Mutations in a minibinder against an actinomycete XRE-family transcriptional regulator

The target was a transcriptional regulator with an XRE-family HTH domain from Actinomycetes, or possibly one domain of that protein.

Target sequence: MSDPGRAWEDHRRALGGFIRSQRKLARLSLRQLSALSNISNPYLSQIERGLHEPSVRVLHAIAEALDISAETLLLQAGLVREQAGGHPPAEAGASSAERAIRADPRLSDAQKEALISVYRSYTAGGPDGRDAP

Starting binder sequence: SRKKFQTLMRMFDYMTNYAEEPKRAAEAAVGGPNGEEARRLVAELTRRLRELAAERKELEEEMAAQ

A model of the two together, with the target as the first chain:
């Protein structure tokens, strides 16, 4: 049933897409990530586009430059099977984003509540984020 | 350092295991209707697994030399 060629291609795209998303969240250009990781700009571009799967050392250097754990990167790319089937069901009314905010030790309780309030405001109208009155 | 080495060894295990299953699936498909594409995928995954093994051996030799 499964097509191994499609699955392998999807893997490269998921890994590359996750790396690109994390780079953009960190507000880094490809040139800046290249400098931080000591990986050439053309090679990073190929990895992000899903055209080349990185070596283990390259992947580890990318994770360090983005300040994320190598294990998180592997989990998000689908290279590691999550224990017990992945994510727990959401608490009543709580999303995974809200749980991450509440768990963040860098935030005060006031900051957590403000972020959650804003997040709920934007998500109440659906994926387009339209303002409700 | 020893912590970095252990992390890299776990990453090698994960990436090796992830590539072996689609390689076995592609090998089983070589004689089927998409045999040319299956053969290309077997070659790609064989090369990938060889690259992972070579990189792992190189790292193990570097740690042994320290």
């Amino acid at each position: 049933m499964s097509d191994p060629g499609r699955a392998w291609e999807d893997h490269r795209r998921a890994l590359g897409g996750f790396i690109r998303s994390q780079r953009k969240l960190a507000r880094l250009s490809l040139r800046q990530l290249s400098a931080l990781s000591n990986i050439s700009n053309p090679y990073l571009s190929q990895i992000e586009r899903g055209l080349h799967e990185p070596s283990v050392r390259v992947l580890h250097a990318i994770a360090e430059a983005l300040d994320i754990s190598a294990e998180t990167l592997l989990l998000q790319a689908g290279l590691v099977r999550e224990q017990a089937g992945g994510h727990p069901p959401a608490e009543a009314g709580a999303s995974s984003a809200e749980r991450a905010i509440r768990a963040d030790p860098r935030l005060s309780d006031a900051q957590k509540e403000a972020l959650i309030s804003v997040y709920r405001s934007y998500t109440a109208g659906g994926p387009d984020g339209r303002d409700a009155p | 350092s020893r912590k970095k080495f252990q992390t890299l060894m776990r990453m090698f295990d994960y990436m090796t295991n992830y590539a072996e299953e689609p390689k076995r699936a592609a090998e089983a498909a070589v004689g089927g209707p998409n045999g040319e594409e299956a053969r290309r995928l077997v070659a790609e995954l064989t090369r990938r697994l060889r690259e992972l093994a070579a990189e792992r051996k190189e790292l193990e030799e570097e740690m042994a030399a320290q």

All structures and outcomes described here were computed from models of the complex and its interface, not measured.

In step 1, the binder mutation E44P decreased predicted affinity relative to the starting design. Glu44, in the binder's second helix, had formed a hydrogen bond with target Trp8 and a salt bridge with target Arg12, whereas proline made no lasting contact. Proline can supply neither interaction, and its lack of a backbone NH may also have disturbed the helix.

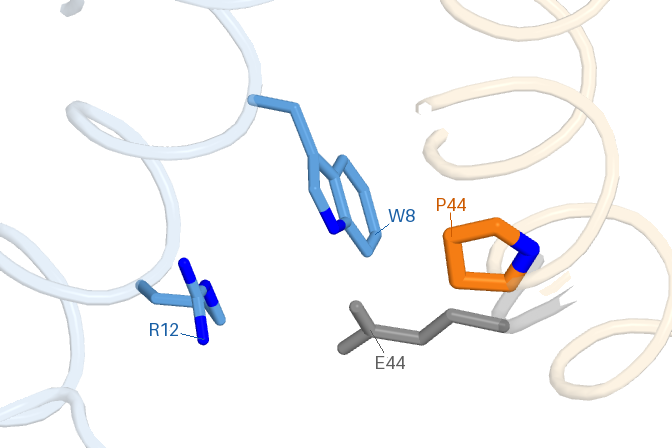
E44P beside target Trp8 and Arg12, with the old side chain in gray, the new one in orange and target residues in blue. Throughout, dashed lines are the polar contacts of just the one model drawn; the text counts only contacts that most of the models share.

Step 2 combined L45I, L52N and E58A in the second helix, and the variant was predicted to bind worse. Ile45 rested against target Trp8 as leucine had, while binder positions 52 and 58 still only grazed target Val56 and Arg57, respectively. These contacts did not explain the result, although isoleucine and asparagine generally suit helices less well than leucine does.

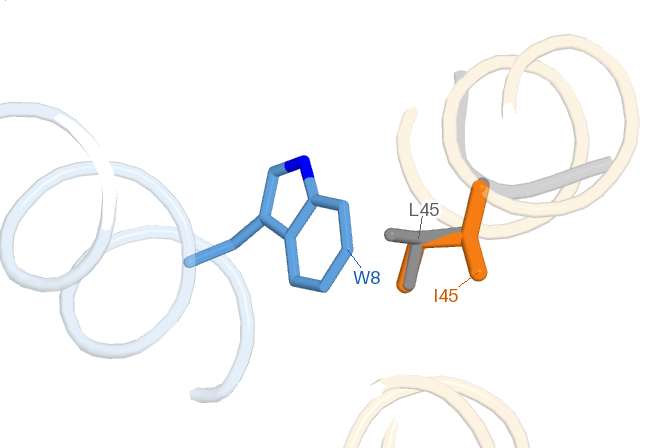
L45I and target Trp8, with the old binder laid onto the new pose.

F12Y, in step 3, was predicted to diminish binding. Both rings lay against target Val56 from the binder's first helix. With tyrosine present, however, binder Glu55 lost its packing and backbone hydrogen bond with Val56, and binder Tyr18 parted from target Gly78. The added hydroxyl may have been hard to accommodate beside this nonpolar residue.

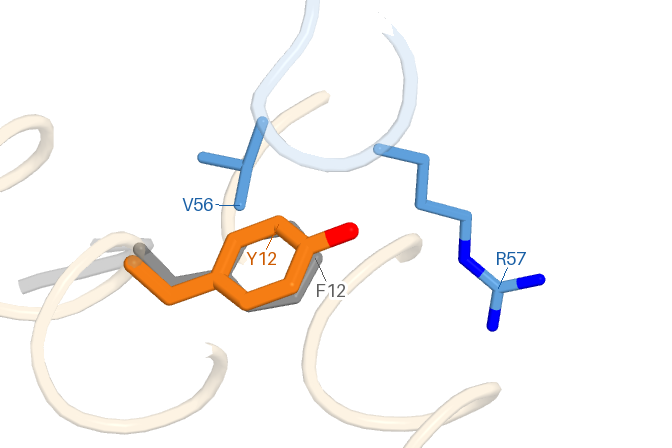
F12Y with target Val56 and Arg57.

With P22L in step 4, predicted affinity increased. Pro22, in the first helix, had touched only target Trp8, but leucine reached Met1 and Pro4 as well. Binder Tyr18 gained a hydrogen bond to the backbone of target Ala7, while binder Met15, Tyr18 and Ala19 gave up some packing. The longer hydrocarbon side chain probably covered the target's nonpolar N-terminal patch more fully. This variant replaced the starting design as the running best.

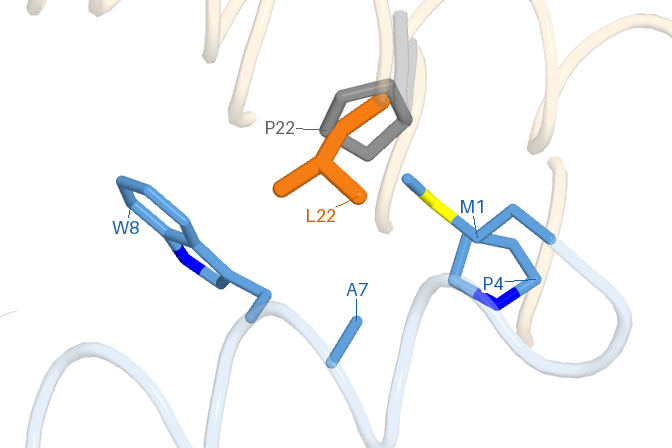
P22L with target Met1, Pro4, Ala7 and Trp8.

Step 5 introduced E44D and E62Y, and the design was predicted to bind more weakly than the running best. Aspartate retained the charge at binder position 44 but lost the hydrogen bond to target Trp8, presumably because it is a methylene group shorter. Neutral Tyr62 could not keep the salt bridge to target Arg57. New salt bridges, from binder Lys4 to target Glu64 and from binder Glu55 and Glu58 to Arg57, apparently did not compensate.

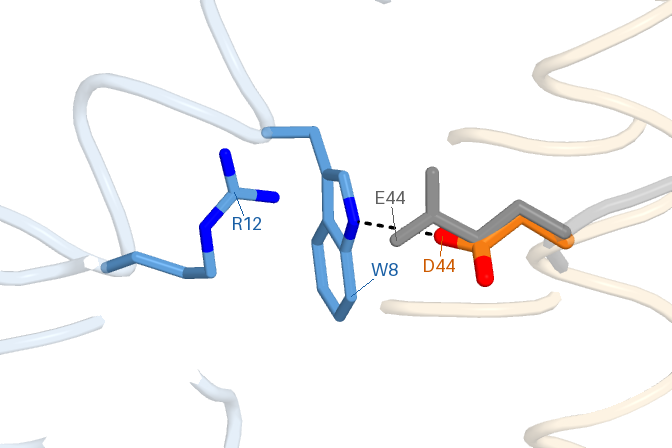
E44D beside target Trp8 and Arg12.

L8E, Y14L and E62D together made the step 6 variant less likely to bind, by the model. Binder Glu8 kept leucine's contact with target His60, added a hydrogen bond to it and reached target Val56. Leu14 lay against target Leu74, as tyrosine had, but the shorter Asp62 lost the salt bridge to target Arg57. That loss, or a charge placed beside nonpolar Val56, could have been responsible; the mutations were not tested separately.

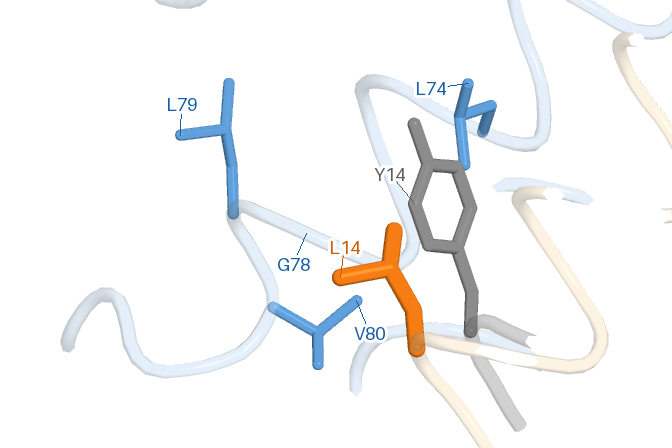
Y14L with target Leu74, Gly78, Leu79 and Val80.

In step 7, E21L, L22K and E58V were predicted to diminish binding greatly. The model could not place the binder reliably, so the new contacts were unknown. Previously, binder Glu21 had touched target Met1, Leu22 had covered target Met1, Pro4 and Trp8, and Glu58 had only brushed target Arg57. A charged lysine on that nonpolar patch was a plausible cause, though the other mutations may have contributed.

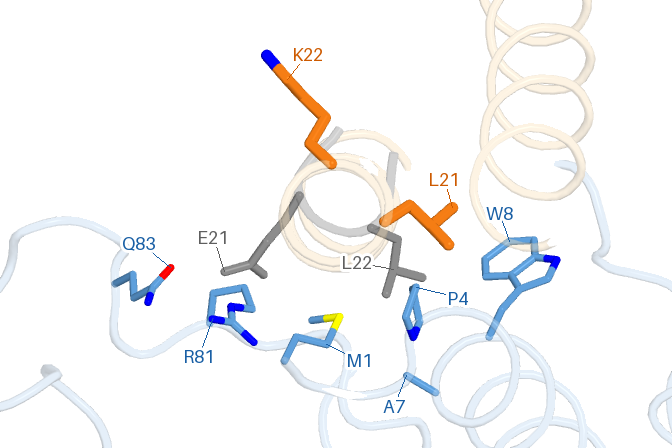
L22K and E21L near target Met1, Pro4, Ala7 and Trp8, with the variant laid onto the earlier design's pose.

Predicted affinity decreased with K4N, E44V and R48L in step 8. Binder Asn4 stayed against target His60, but Val44 had no means of hydrogen bonding to target Trp8 and scarcely reached it. Leu48 contacted Trp8 instead of target Glu53, which arginine had touched. Binder Tyr18 also lost target Leu79, and binder Glu55 lost its hold on target Val56. Replacing two polar side chains with hydrocarbons may have removed useful anchors around Trp8 and Glu53.

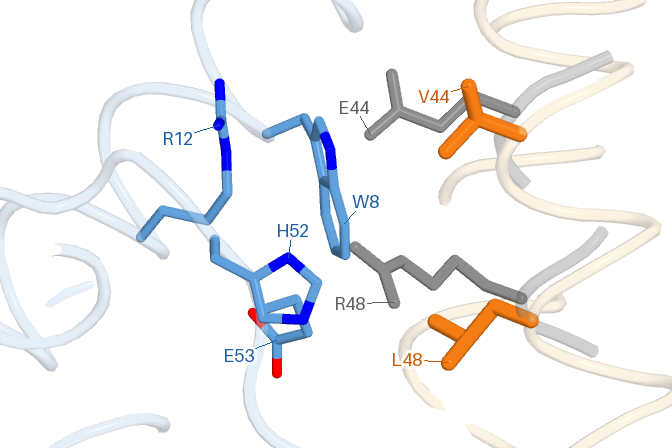
R48L and E44V with target Trp8, Arg12, His52 and Glu53.

The step 9 variant, L8W, was predicted to bind worse. Like leucine, the tryptophan lay against target His60, and it added a hydrogen bond there. Farther away, binder Tyr18 exchanged target Leu79 for Arg81, binder Ala26 left target Pro4, and binder Arg48 met target Trp8. These distant changes suggested that the bulky indole had shifted the binder's seating.

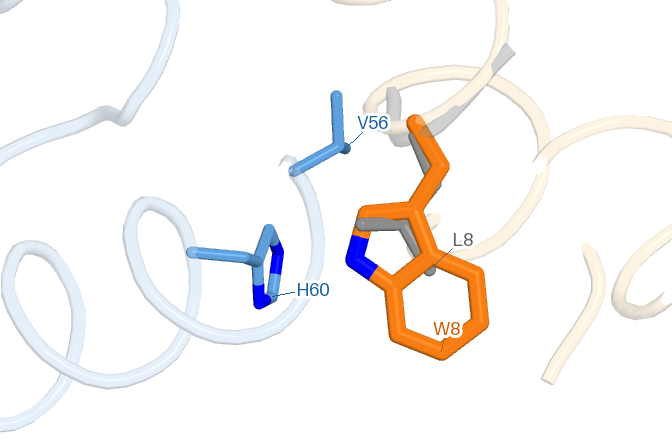
L8W with target Val56 and His60.

L41Q, in step 10, was predicted to make binding far weaker. Leu41, in the second helix, had spanned target Pro4 and Trp8, whereas glutamine touched only Pro4. Binder Ala25 and Ala26 also lost Pro4, Tyr18 lost its hydrogen bond to the backbone of target Ala7, and binder Glu37 came close to the similarly charged target Asp3. A polar amide probably could not replace leucine within this hydrophobic cluster.

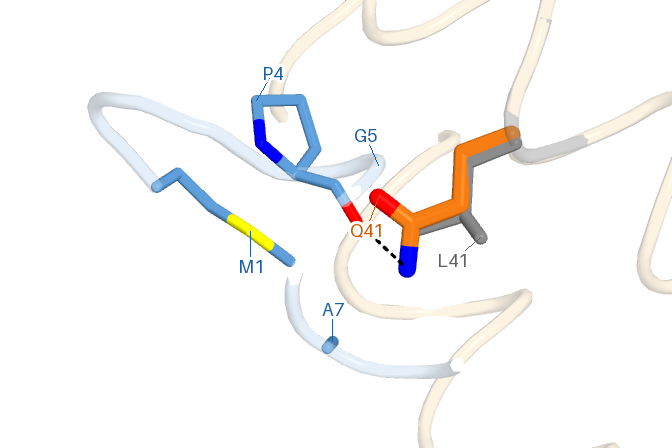
L41Q with target Met1, Pro4, Gly5 and Ala7, the old binder laid onto the new pose.

Step 11 paired L22E with E55Y, and predicted affinity decreased sharply. No trustworthy arrangement of the complex emerged. The mutations removed the leucine covering target Met1, Pro4 and Trp8, along with the glutamate that had hydrogen bonded to the backbone of target Val56 and Arg57. Those residues begin a helix, where exposed backbone NH groups typically welcome a carboxylate. Either loss could have mattered, and as in step 7, a charge at binder position 22 accompanied a large predicted setback.

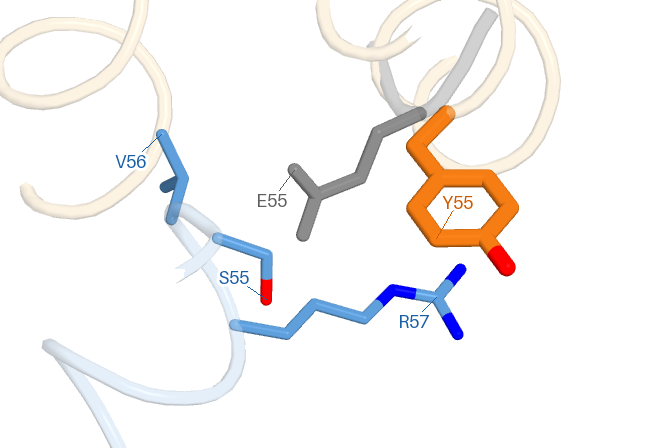
E55Y near target Ser55, Val56 and Arg57, with the variant laid onto the earlier design's pose.

M15I made the binder less likely to bind, by the model, in step 12. Met15, in the first helix, had contacted target Val56 and Leu59, while isoleucine met Leu74 and Leu79 instead. Both side chains are hydrophobic, so shape was the likelier explanation: flexible, unbranched methionine could extend where the shorter, β-branched isoleucine did not.

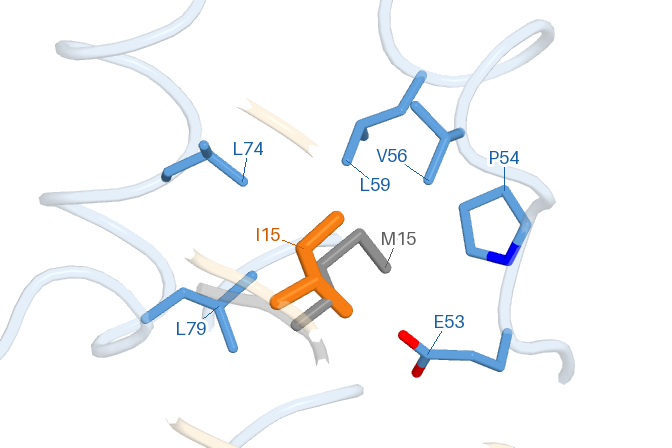
M15I among target Glu53, Pro54, Val56, Leu59, Leu74 and Leu79.

In step 13, A29Q and R48Y were predicted to boost binding. Binder Ala29 had made no persistent contact, but glutamine reached target Pro4 and hydrogen bonded to the backbone of target Ser2. Tyr48 kept arginine's contact with target Glu53, added packing against Trp8 and hydrogen bonded to the backbone of Pro54. Unlike the leucine of step 8, it offered both a broad ring and a polar tip. Salt bridges also appeared from binder Lys4 to target Glu64 and from binder Glu44 to target Arg12. Neither mutation could be credited alone, and both were carried into the running best.

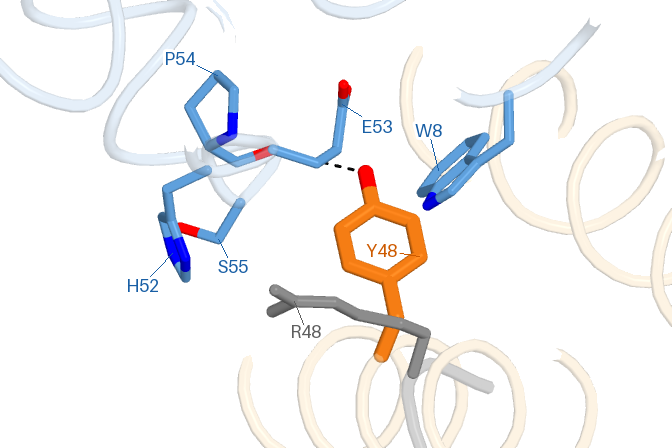
R48Y with target Trp8, His52, Glu53, Pro54 and Ser55.

Step 14 added L8Y, A19Y and L59I, and the design was predicted to bind more tightly. Binder Tyr8 covered target Val56 as well as His60. Where Ala19 had made no steady contact, tyrosine lay against target Trp8 and Glu53 and hydrogen bonded to the latter. Binder Ile59 settled against target Arg57, which leucine had only skimmed. Binder Met15 gained target Leu59 but lost His11, Tyr18 left target Trp8, and the Lys4 salt bridge disappeared. Broader coverage of the target probably outweighed these losses, although each mutation's share was unknown. All three joined the running best.

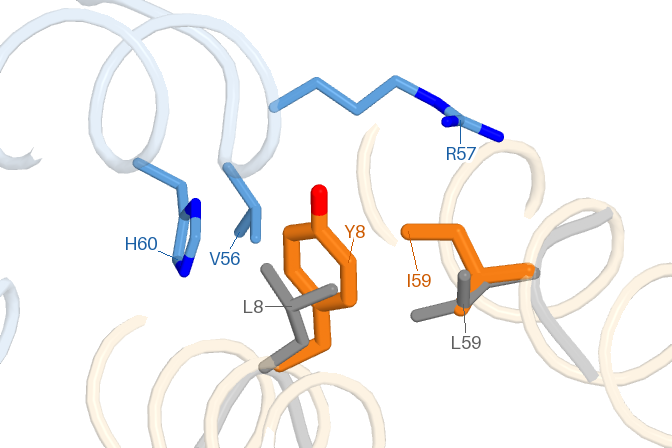
L8Y and L59I with target Val56, Arg57 and His60, the old binder laid onto the new pose.

M11T left predicted affinity about the same in step 15. Binder Met11 had nestled among target Val56, Leu59, His60, Ala70 and Leu74. The smaller threonine gave up Leu59 and Ala70 but hydrogen bonded to His60, and binder Lys4 regained its salt bridge with target Glu64. Polar gains may have balanced the reduced packing. The running best kept methionine.

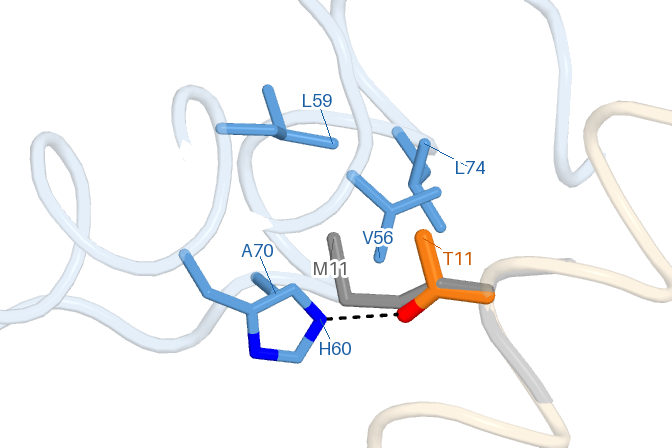
M11T among target Val56, Leu59, His60, Ala70 and Leu74.

With Y8N and I59R in step 16, the design was predicted to bind worse. Binder Asn8 hydrogen bonded to target His60 but no longer covered Val56. Binder Arg59 made no stable contact where isoleucine had met target Arg57, and binder Glu62 lost its salt bridge to that residue. Repulsion between the arginines, reduced packing at position 8, or both may have been responsible.

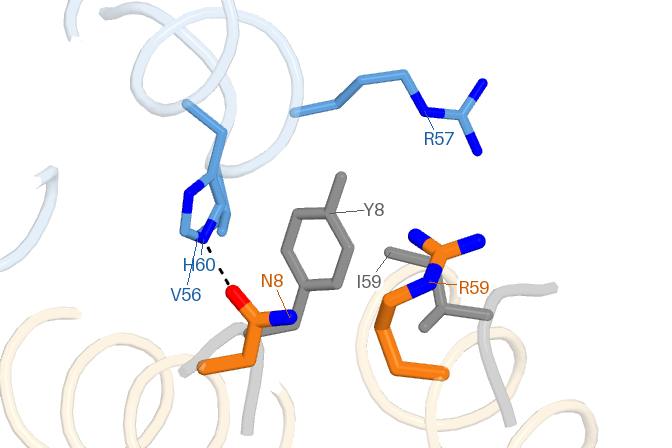
Y8N and I59R with target Val56, Arg57 and His60.

Step 17 combined E44W and E62Y, and the variant was far less likely to bind, by the model. Binder Trp44 touched target Trp8 and Glu53 but lacked glutamate's hydrogen bond to Trp8. Binder Tyr19 and Leu45 both lost Trp8, with Tyr19 turning to target His11, which suggested crowding by the new indole. Tyr62 again gave up the salt bridge to target Arg57, so the decline could not be assigned to one position.

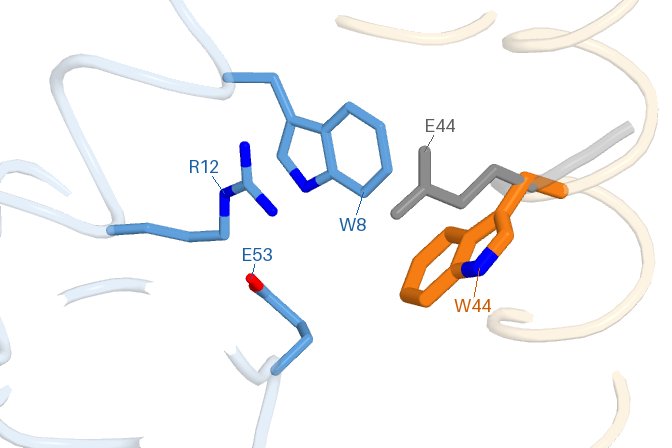
E44W with target Trp8, Arg12 and Glu53.

The best design overall came from step 14 and carried L8Y, A19Y, P22L, A29Q, R48Y and L59I. It was predicted to bind far better than the starting design, and its interface was modelled with confidence.

Final binder sequence: SRKKFQTYMRMFDYMTNYYEELKRAAEAQVGGPNGEEARRLVAELTRYLRELAAERKEIEEEMAAQ

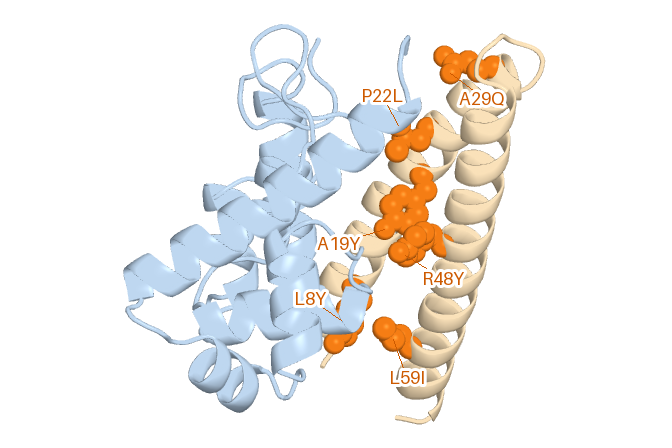
The whole final complex, with the target in pale blue, the binder in pale orange and side chains that differ from the start as orange spheres.

The predictions favored a binder that covered two largely nonpolar areas of the target. Around target Met1, Pro4 and Trp8, they favored leucines at binder positions 22 and 41, supported by Leu45. Tyr19 and Tyr48 spanned target Trp8 and Glu53, and Gln29 reached the target's N-terminal backbone, though these three arrived only in combined mutations. Around target Val56, Leu59, His60 and Leu74, the predictions favored Phe12 and an unbranched Met15, with methionine or threonine at binder position 11. Tyr8 and Ile59 accompanied a predicted gain at the edge of this area.

The favored designs also retained three glutamates: binder Glu44 at target Trp8, Glu55 at the backbone of target Val56 and Arg57, and Glu62 at the Arg57 side chain. Every variant replacing one of them was predicted to bind worse, although only position 44 was changed alone. The predictions argued against charged or polar side chains on the Pro4 and Trp8 patch at binder positions 22 and 41, tyrosine at 12, tryptophan at 8, and possibly tryptophan at 44 or a positive charge facing target Arg57. They gave no reason to pursue a hydrogen bond to target His60 for its own sake, since no variant that gained one was predicted to bind better.